# Substitutions in a nanobody against a Xenorhabdus carrier domain

The target was a carrier domain-containing protein from Xenorhabdus.

Target sequence: MTDPELKNWLIDYLTPYFQRHDIPIGVHVSFDSLGLDSSSRVTLIAQLEKVLQKKLDPILGYEYPTIQSLTEYILQSEQTS

Starting nanobody, numbered sequentially along its chain: EVQLLESGGGEVQPGGSLRLSCAASGFTLSDGSMSWYRQAPGKQREWVSTILRTGETHYAESVKGRFTISRDNAKNTLYLQMSSLRAEDTAVYYCARLWYDYDYTYEDPYIVWGQGTLVTVKP

A model of the two together, with the target as the first chain:
Amino acid sequence: MTDPELKNWLIDYLTPYFQRHDIPIGVHVSFDSLGLDSSSRVTLIAQLEKVLQKKLDPILGYEYPTIQSLTEYILQSEQTS
Amino acid sequence: EVQLLESGGGEVQPGGSLRLSCAASGFTLSDGSMSWYRQAPGKQREWVSTILRTGETHYAESVKGRFTISRDNAKNTLYLQMSSLRAEDTAVYYCARLWYDYDYTYEDPYIVWGQGTLVTVKP
């Protein structure tokens, strides 16, 4: 999955969080600012596992709490294989 | 050609129910999120509800528990079931699909809107 494809997926998934808070879509907006609680972050990672077809640690939704940082981590980890 | 066509609006008494439909053509609606918005006279358009590609649903607090978003993928149609309608629900309702052509600036997301369908809740 390419960087634009992963970012577009994350943007689409998080769209209602931007909409609910009337926040302009942006890859640097923190998941805290979007109102994601612990269960929402775990669900995000679980859905991302299905898309990427690989296991992901649920802590990634806390360690990398923006679309940009999460995307960077995921794509970097694919390149080190 | 990408089009969204809303229907199902009309007049209803307070406490009543309506189901809005949004027929999509030119794309598969289940390949991304779909949303309902509404605009009351003299007010800004406001978000009502979104259904994600995954089927997960989200609602504005003002409609939570009263409105249900759903879709029928075989008919390529989005629905909004409205119940316990109130005068403040009077608005033109729009379905929308947001297309993202990500660039690193995020300056201009592409949004396709329907023509809207009027819902009037009589006082």

All structures and outcomes here were computed, and none was checked by experiment.

## Ser33 to Ala

The binder's Ser33, in CDR1, hydrogen-bonded to target Asp12 through both backbone and side chain. With Ala there, the nanobody was predicted to bind more loosely. No reliable pose emerged, so the lost hydroxyl was only a possible cause.

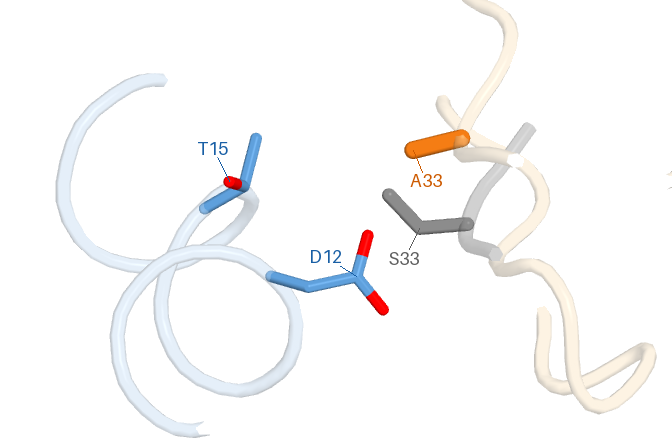
Ser33 to Ala beside target Asp12 and Thr15, with the old side chain gray, the new one orange and target residues blue. These views use one predicted model apiece and draw its polar contacts as dashes; the text counts only contacts that most of the models share.

## Ser33 to Lys

The same serine, partner to target Asp12, became a long, positively charged Lys. In the prediction, this looked like a far worse binder than the parent sequence. Its placement was uncertain, but Lys may have been too large here, despite the acidic partner nearby.

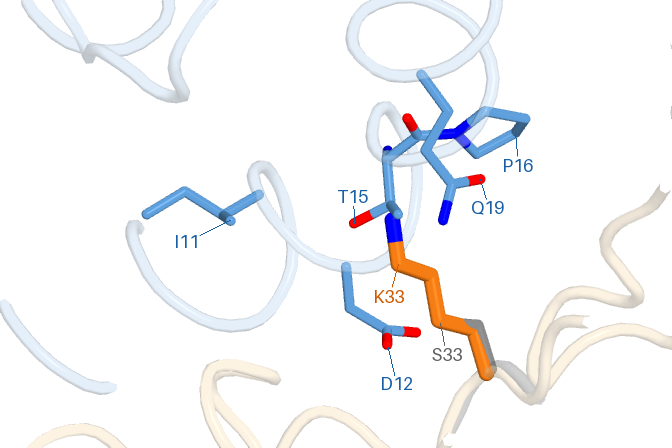
Ser33 to Lys, overlaid on the parent pose near target Asp12, Thr15 and Pro16.

## Ser35 to Thr, Leu98 to Phe, Tyr106 to His

Binder Ser35 hydrogen-bonded to target Gln19. In CDR3, Leu98 grazed target Ile25, and Tyr106 rested against target Ile11 and Val27. With all three replaced, the nanobody was expected to bind less readily. No dependable structure showed which substitution was responsible.

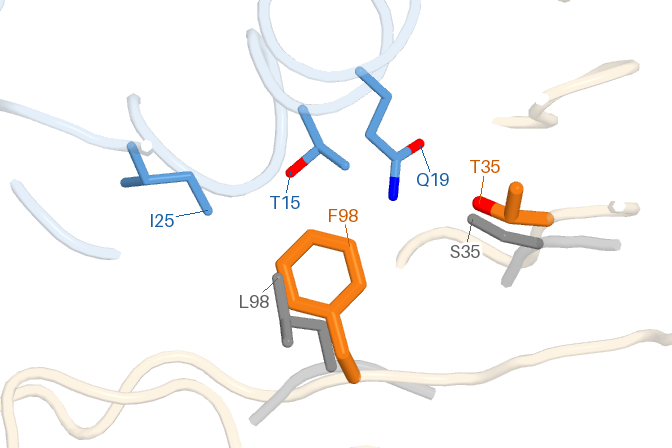
Leu98 to Phe and Ser35 to Thr, with target Thr15, Gln19 and Ile25.

## Gly32 to Tyr, Ser35 to Leu, Leu52 to Gly

On the binder, Gly32 brushed target Asp12, Ser35 bonded to target Gln19, and CDR2's Leu52 covered target Tyr13 and Pro16. Against the parent sequence, this variant's predicted hold was far looser, with no clear pose. Losing both a hydroxyl and a hydrophobic contact could have contributed.

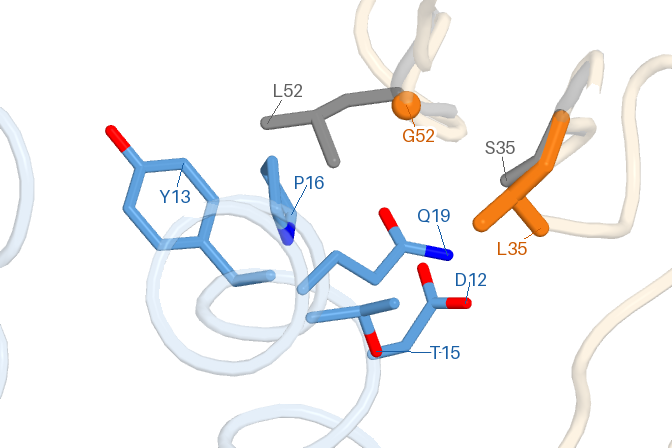
Leu52 to Gly and Ser35 to Leu, overlaid on the parent pose near target Tyr13, Pro16 and Gln19.

## Leu52 to Phe, Tyr59 to Ser, Tyr102 to Leu

Binder Leu52 lay against target Tyr13 and Pro16, while Tyr59 just reached target Arg20. CDR3's Tyr102 met target Pro4, Lys7 and Val27, hydrogen-bonding to the lysine. The variant was computed to bind far more loosely. It could not be placed reliably, though crowding at 52 or losing the ring at 102 was a plausible cause.

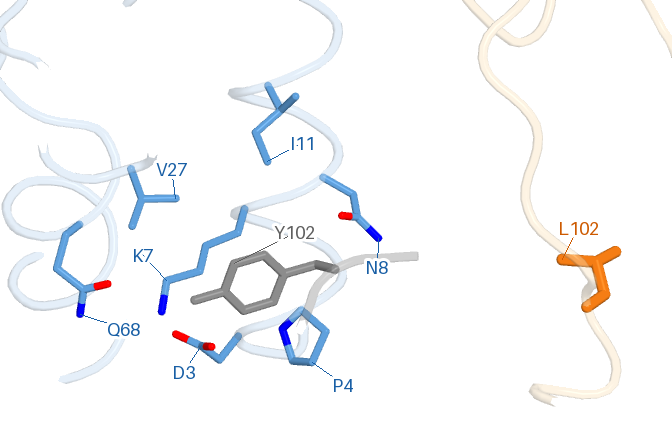
Tyr102 to Leu, overlaid on the parent pose near target Pro4, Lys7 and Val27.

## Ser33 to Ala, Leu52 to Ile, Asp101 to Pro

Binder Ser33 bonded to target Asp12, Leu52 touched target Tyr13 and Pro16, and CDR3's Asp101 had no lasting contact. As modelled, this variant looked like a better binder, and it became the parent sequence.

Ala33 kept the backbone bond to target Asp12 and nestled against target Thr15. Ile52 retained the leucine's partners, Pro101 made no steady contact, and binder His58 lost touch with target Tyr17. Since Ala33 alone had hurt, the gain probably depended on Ile52, Pro101 or the combination. Proline restricts the backbone and may have helped shape CDR3.

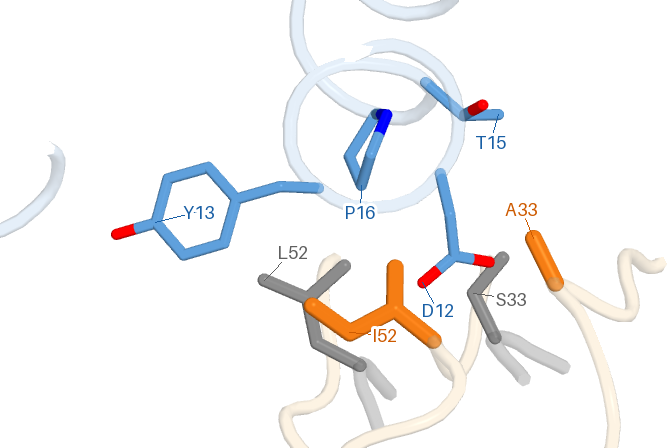
Leu52 to Ile and Ser33 to Ala, with target Asp12, Tyr13, Thr15 and Pro16.

## Tyr59 to Asp

Binder Tyr59 now made a backbone hydrogen bond to target Arg20. Carrying Asp instead, the nanobody was predicted to bind about as before, and the substitution was not kept. The bond survived, suggesting that it did not need the ring.

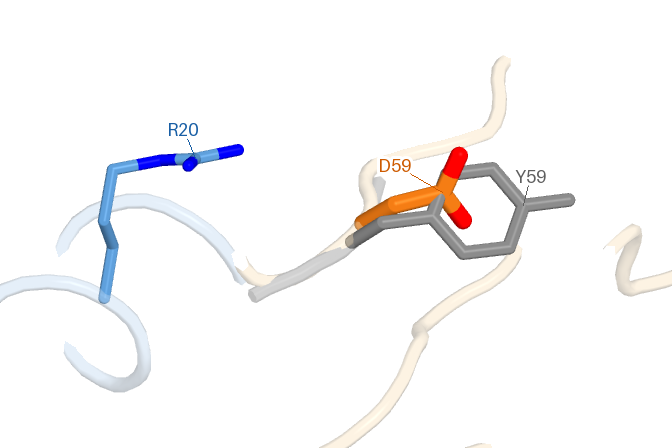
Tyr59 to Asp beside target Arg20.

## Ala33 to His, Ser35 to Gln, Thr50 to Trp

Binder Ala33 met target Asp12 and Thr15. Ser35 and Thr50 both hydrogen-bonded to target Gln19, and Thr50 also touched target Pro16. The variant's computed hold was far looser than that of the parent sequence. No trustworthy pose resulted, but three larger side chains probably left too little room for the target helix.

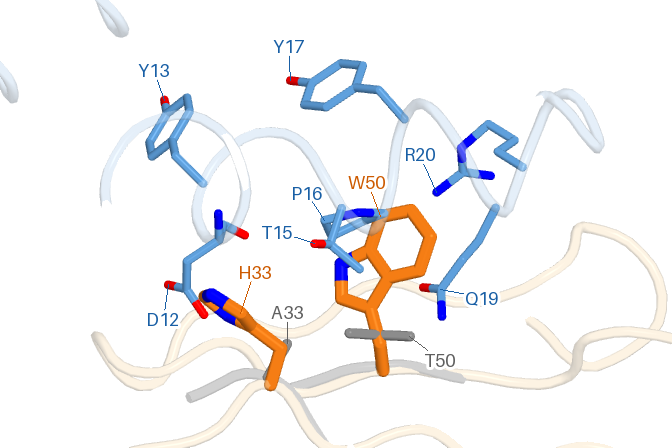
Thr50 to Trp and Ala33 to His, overlaid on the parent pose near target Asp12, Pro16 and Gln19.

## Ile52 to Tyr, Glu56 to Val, His58 to Val

In CDR2, Ile52 leaned on target Tyr13 and Pro16, Glu56 skimmed that tyrosine, and His58 met that proline. The variant was predicted to bind far more loosely and had no convincing pose. Reshaping so much of the surface around target Pro16 may have spoiled the fit.

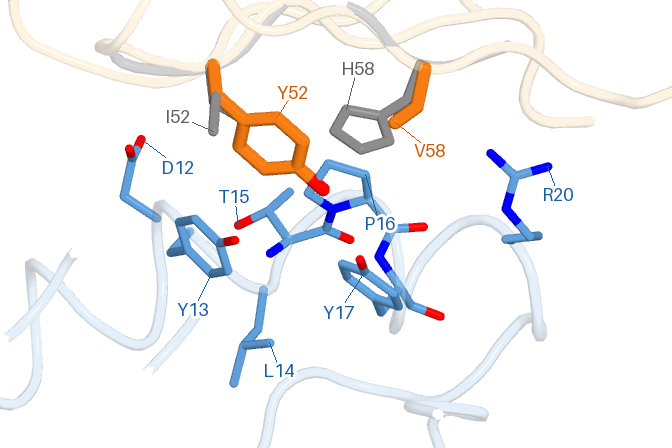
Ile52 to Tyr and His58 to Val, overlaid on the parent pose near target Tyr13, Pro16 and Tyr17.

## Ala33 to His, Arg53 to Tyr, Tyr102 to Asn

Binder Ala33 and Arg53 both made backbone hydrogen bonds to target Asp12, while Tyr102 lay against target Pro4 and Asn8. Computationally, this looked like a far worse binder than the parent sequence. Its contacts were unresolved, though the result again fitted a shortage of space at 33.

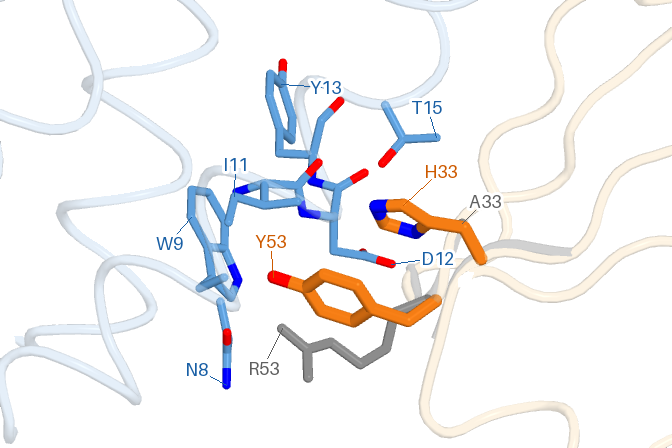
Ala33 to His and Arg53 to Tyr, overlaid on the parent pose near target Trp9, Asp12 and Thr15.

## His58 to Ala, Leu98 to Tyr, Asp103 to Ile

Binder His58 touched target Pro16, Leu98 touched target Ile25, and Asp103 had no regular partner. After these substitutions, the nanobody was expected to bind less readily. Ala58 and Tyr98 kept the same partners and Ile103 grazed target Pro4, so the contacts did not explain the decline.

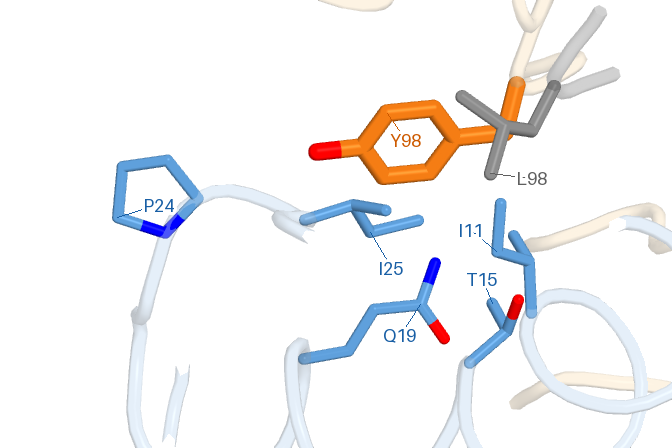
Leu98 to Tyr, with target Thr15, Gln19 and Ile25.

## Pro109 to Phe

CDR3's Pro109 rested on target Ile25. Judged against the parent sequence, the Phe variant's predicted hold was neither firmer nor looser, and Pro stayed. Phe109 had no persistent contact, suggesting that this bit of packing was dispensable.

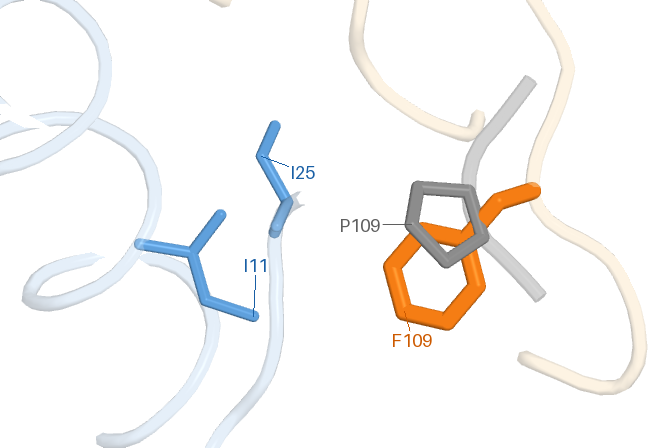
Pro109 to Phe, with target Ile11 and Ile25.

## Thr50 to Tyr, Tyr102 to Leu, Asp103 to Tyr

Binder Thr50 engaged target Pro16 and Gln19, Tyr102 met target Pro4 and Asn8, and Asp103 lacked a steady partner. The variant was modelled as binding far more loosely, without a reliable pose. As with Trp earlier, a ring at 50 may have crowded the helix, though neither was tested alone.

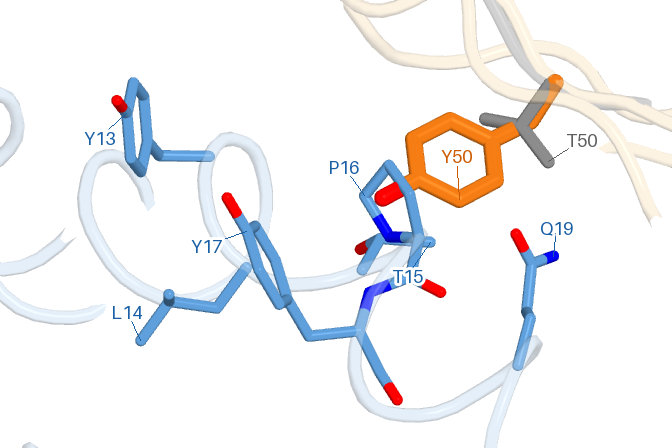
Thr50 to Tyr, overlaid on the parent pose near target Thr15, Pro16 and Gln19.

## Ala33 to Gly, Arg53 to Phe, Tyr100 to Lys

Binder Ala33 and Arg53 held target Asp12 through backbone bonds, and CDR3's Tyr100 lay against target Asn8 and Ile11. In the model, this variant looked like a worse binder than the parent sequence.

New contacts nevertheless appeared. Lys100 formed a salt bridge with target Asp12, Phe53 spread over target Trp9, Asp12 and Tyr13, and binder Tyr104 reached target Asn8 and Ile11. But Gly33 only brushed the aspartate, and both backbone bonds to it were gone, which may have outweighed the additions.

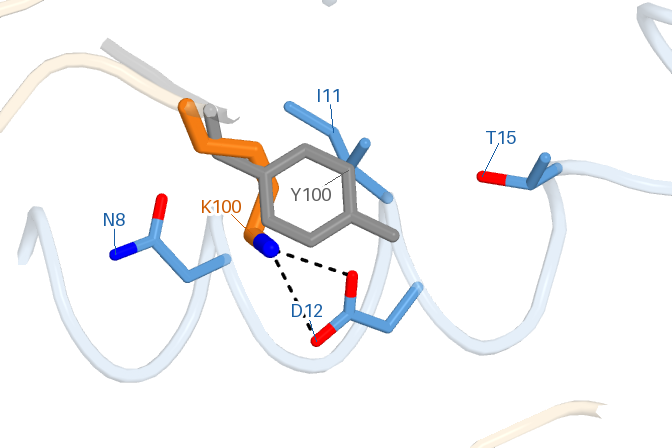
Tyr100 to Lys, with target Asn8, Ile11 and Asp12.

## Glu107 to Tyr

CDR3's Glu107 had no sustained contact with the target. With Tyr there, the nanobody was predicted to bind more readily, and this variant became the parent sequence.

Tyr107 made no steady contact either. Elsewhere, binder Tyr104 gained a hydrogen bond to target Asn8 and packing against target Val27, while Pro109 reached target Ile11. The substitution probably acted indirectly, by changing how the loop sat.

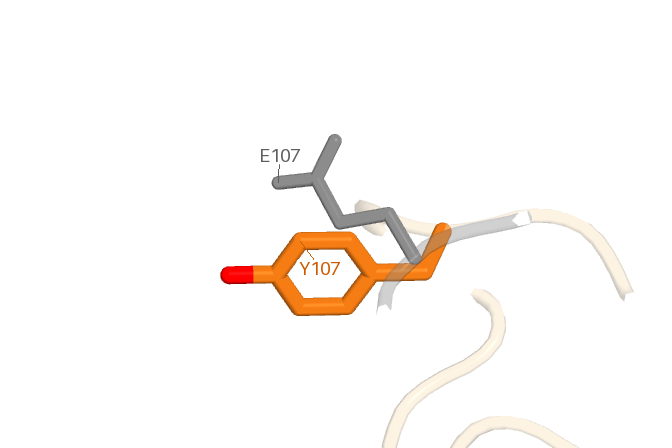
Glu107 to Tyr, with no target residue close enough to draw.

## Tyr104 to Arg

Binder Tyr104 now sat against target Pro4, Lys7, Ile11 and Val27 and hydrogen-bonded to target Asn8. Compared with the parent sequence, the Arg variant's modelled hold was looser.

Arg104 found no lasting partner, and Pro109 lost target Ile11, although His58 regained target Tyr17 and Tyr100 bonded to target Thr15. A largely nonpolar patch beside a lysine probably suited a ring better than a flexible positive side chain.

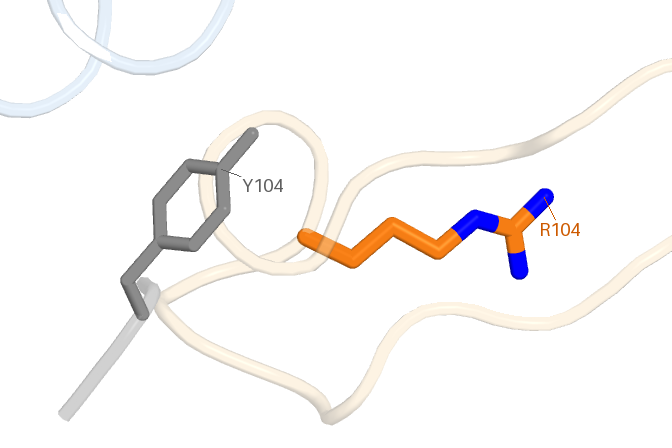
Tyr104 to Arg, with the parent overlaid on the new pose and no target residue close enough to draw.

## Tyr59 to Arg, Pro101 to Asn, Tyr104 to Lys

Binder Tyr59 lightly touched target Arg20, Pro101 skimmed target Pro4 and Asn8, and Tyr104 covered the patch around target Ile11. The variant was predicted to bind more loosely.

Arg59 still grazed target Arg20, but Asn101 and Lys104 had no stable contacts. Ile52's packing and Tyr100's hydrogen bond with target Asp12 disappeared, as did Pro109's contact with target Ile11. Given the Arg104 result, losing Tyr104 probably contributed.

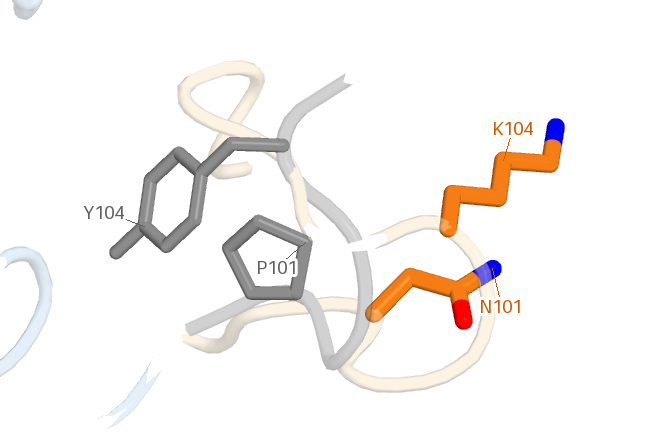
Tyr104 to Lys and Pro101 to Asn, with the parent overlaid on the new pose and no target residue close enough to draw.

## Ile52 to Asp, Leu98 to Tyr, Tyr104 to Gln

Binder Ile52 pressed against target Asp12 and Pro16, Leu98 met target Ile25, and Tyr104 occupied its patch. By prediction, this looked like a far worse binder than the parent sequence.

Tyr98 touched target Thr15 and Ile25, but Asp52 made only glancing contacts and Gln104 no steady ones. Binder Arg53 and Tyr100 both lost their hydrogen bonds to target Asp12. Repulsion between the two aspartates may have compounded the loss of the ring at 104.

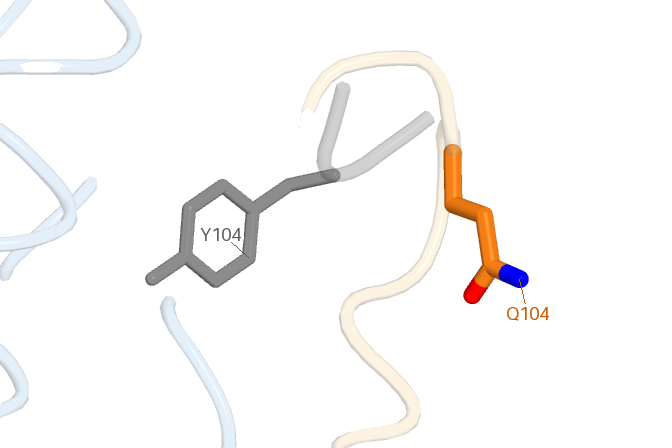
Tyr104 to Gln, with the parent overlaid on the new pose and no target residue close enough to draw.

## Pro101 to Trp, Tyr102 to Phe, Pro109 to Ala

In CDR3, Pro101 brushed target Pro4 and Asn8, Tyr102 grazed target Pro4, and Pro109 rested on target Ile11 and Ile25. So altered, the nanobody was expected to bind less readily.

Phe102 settled against target Pro4, Lys7 and Ile11, Trp101 only skimmed target Asn8, and Ala109 had no steady partner. Binder Tyr104 traded target Lys7 for target Asp3, and Tyr107 reached target Ile25. Target Asp12 lost Arg53's packing and Tyr100's hydrogen bond. Removing two prolines may have let the loop rearrange unfavorably.

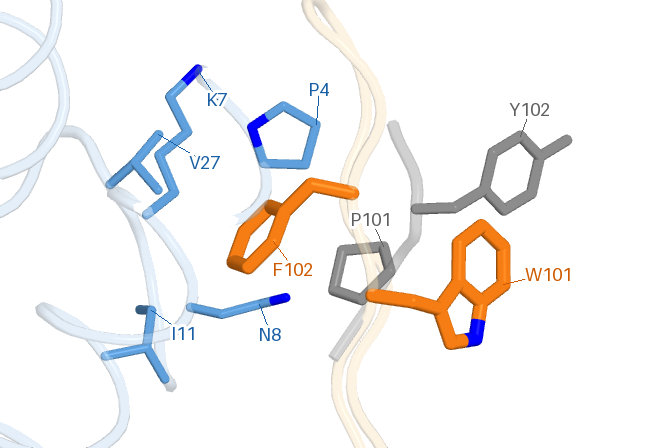
Tyr102 to Phe and Pro101 to Trp, with target Pro4, Lys7, Asn8 and Ile11.

## The final design and what the predictions favor

The best design carried Ser33 to Ala, Leu52 to Ile, Asp101 to Pro and Glu107 to Tyr. It was predicted to bind far better than the starting nanobody, with moderate confidence in its modelled interface.

Final sequence: EVQLLESGGGEVQPGGSLRLSCAASGFTLSDGAMSWYRQAPGKQREWVSTIIRTGETHYAESVKGRFTISRDNAKNTLYLQMSSLRAEDTAVYYCARLWYPYDYTYYDPYIVWGQGTLVTVKP

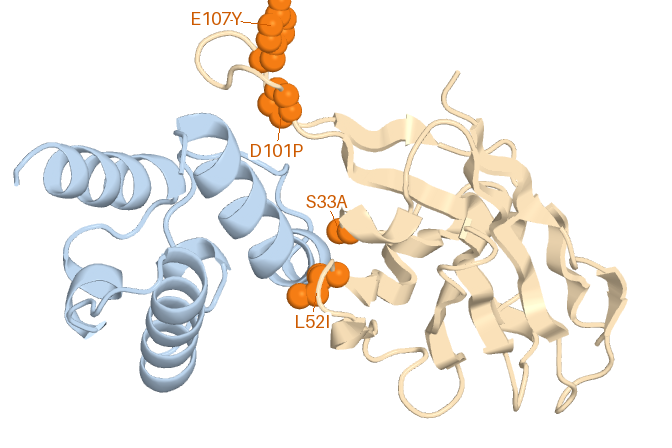
The final complex, with the target pale blue, the binder pale orange and side chains that differ from the start as orange spheres.

The predictions favor a binder that fits closely along the target helix bearing Asp12, Pro16 and Gln19. Target Asp12 took hydrogen bonds from binder Tyr100 and the backbone at 33 and 53, with a small Ala at 33 succeeding alongside Ile52 and Pro101. Target Gln19 took polar contacts from binder Ser35 and Thr50 and framework Tyr37 and Trp47. Target Pro16 was covered by binder His58 and a branched aliphatic residue at 52.

In CDR3, they favor Tyr at 104, with its ring on target Pro4, Lys7, Ile11 and Val27 and a hydrogen bond to target Asn8. Nonpolar Leu98 and Pro109 covered target Ile25, though the proline was replaceable. Tyr was preferred to Glu at 107 even without steady contact of its own.

They argue against Lys at binder position 33 and against trading Tyr104 for a flexible charged or polar side chain. Less certainly, because these substitutions came in groups, they disfavor bulk at 33, 35 or 50, and Gly, Asp or an aromatic residue at 52.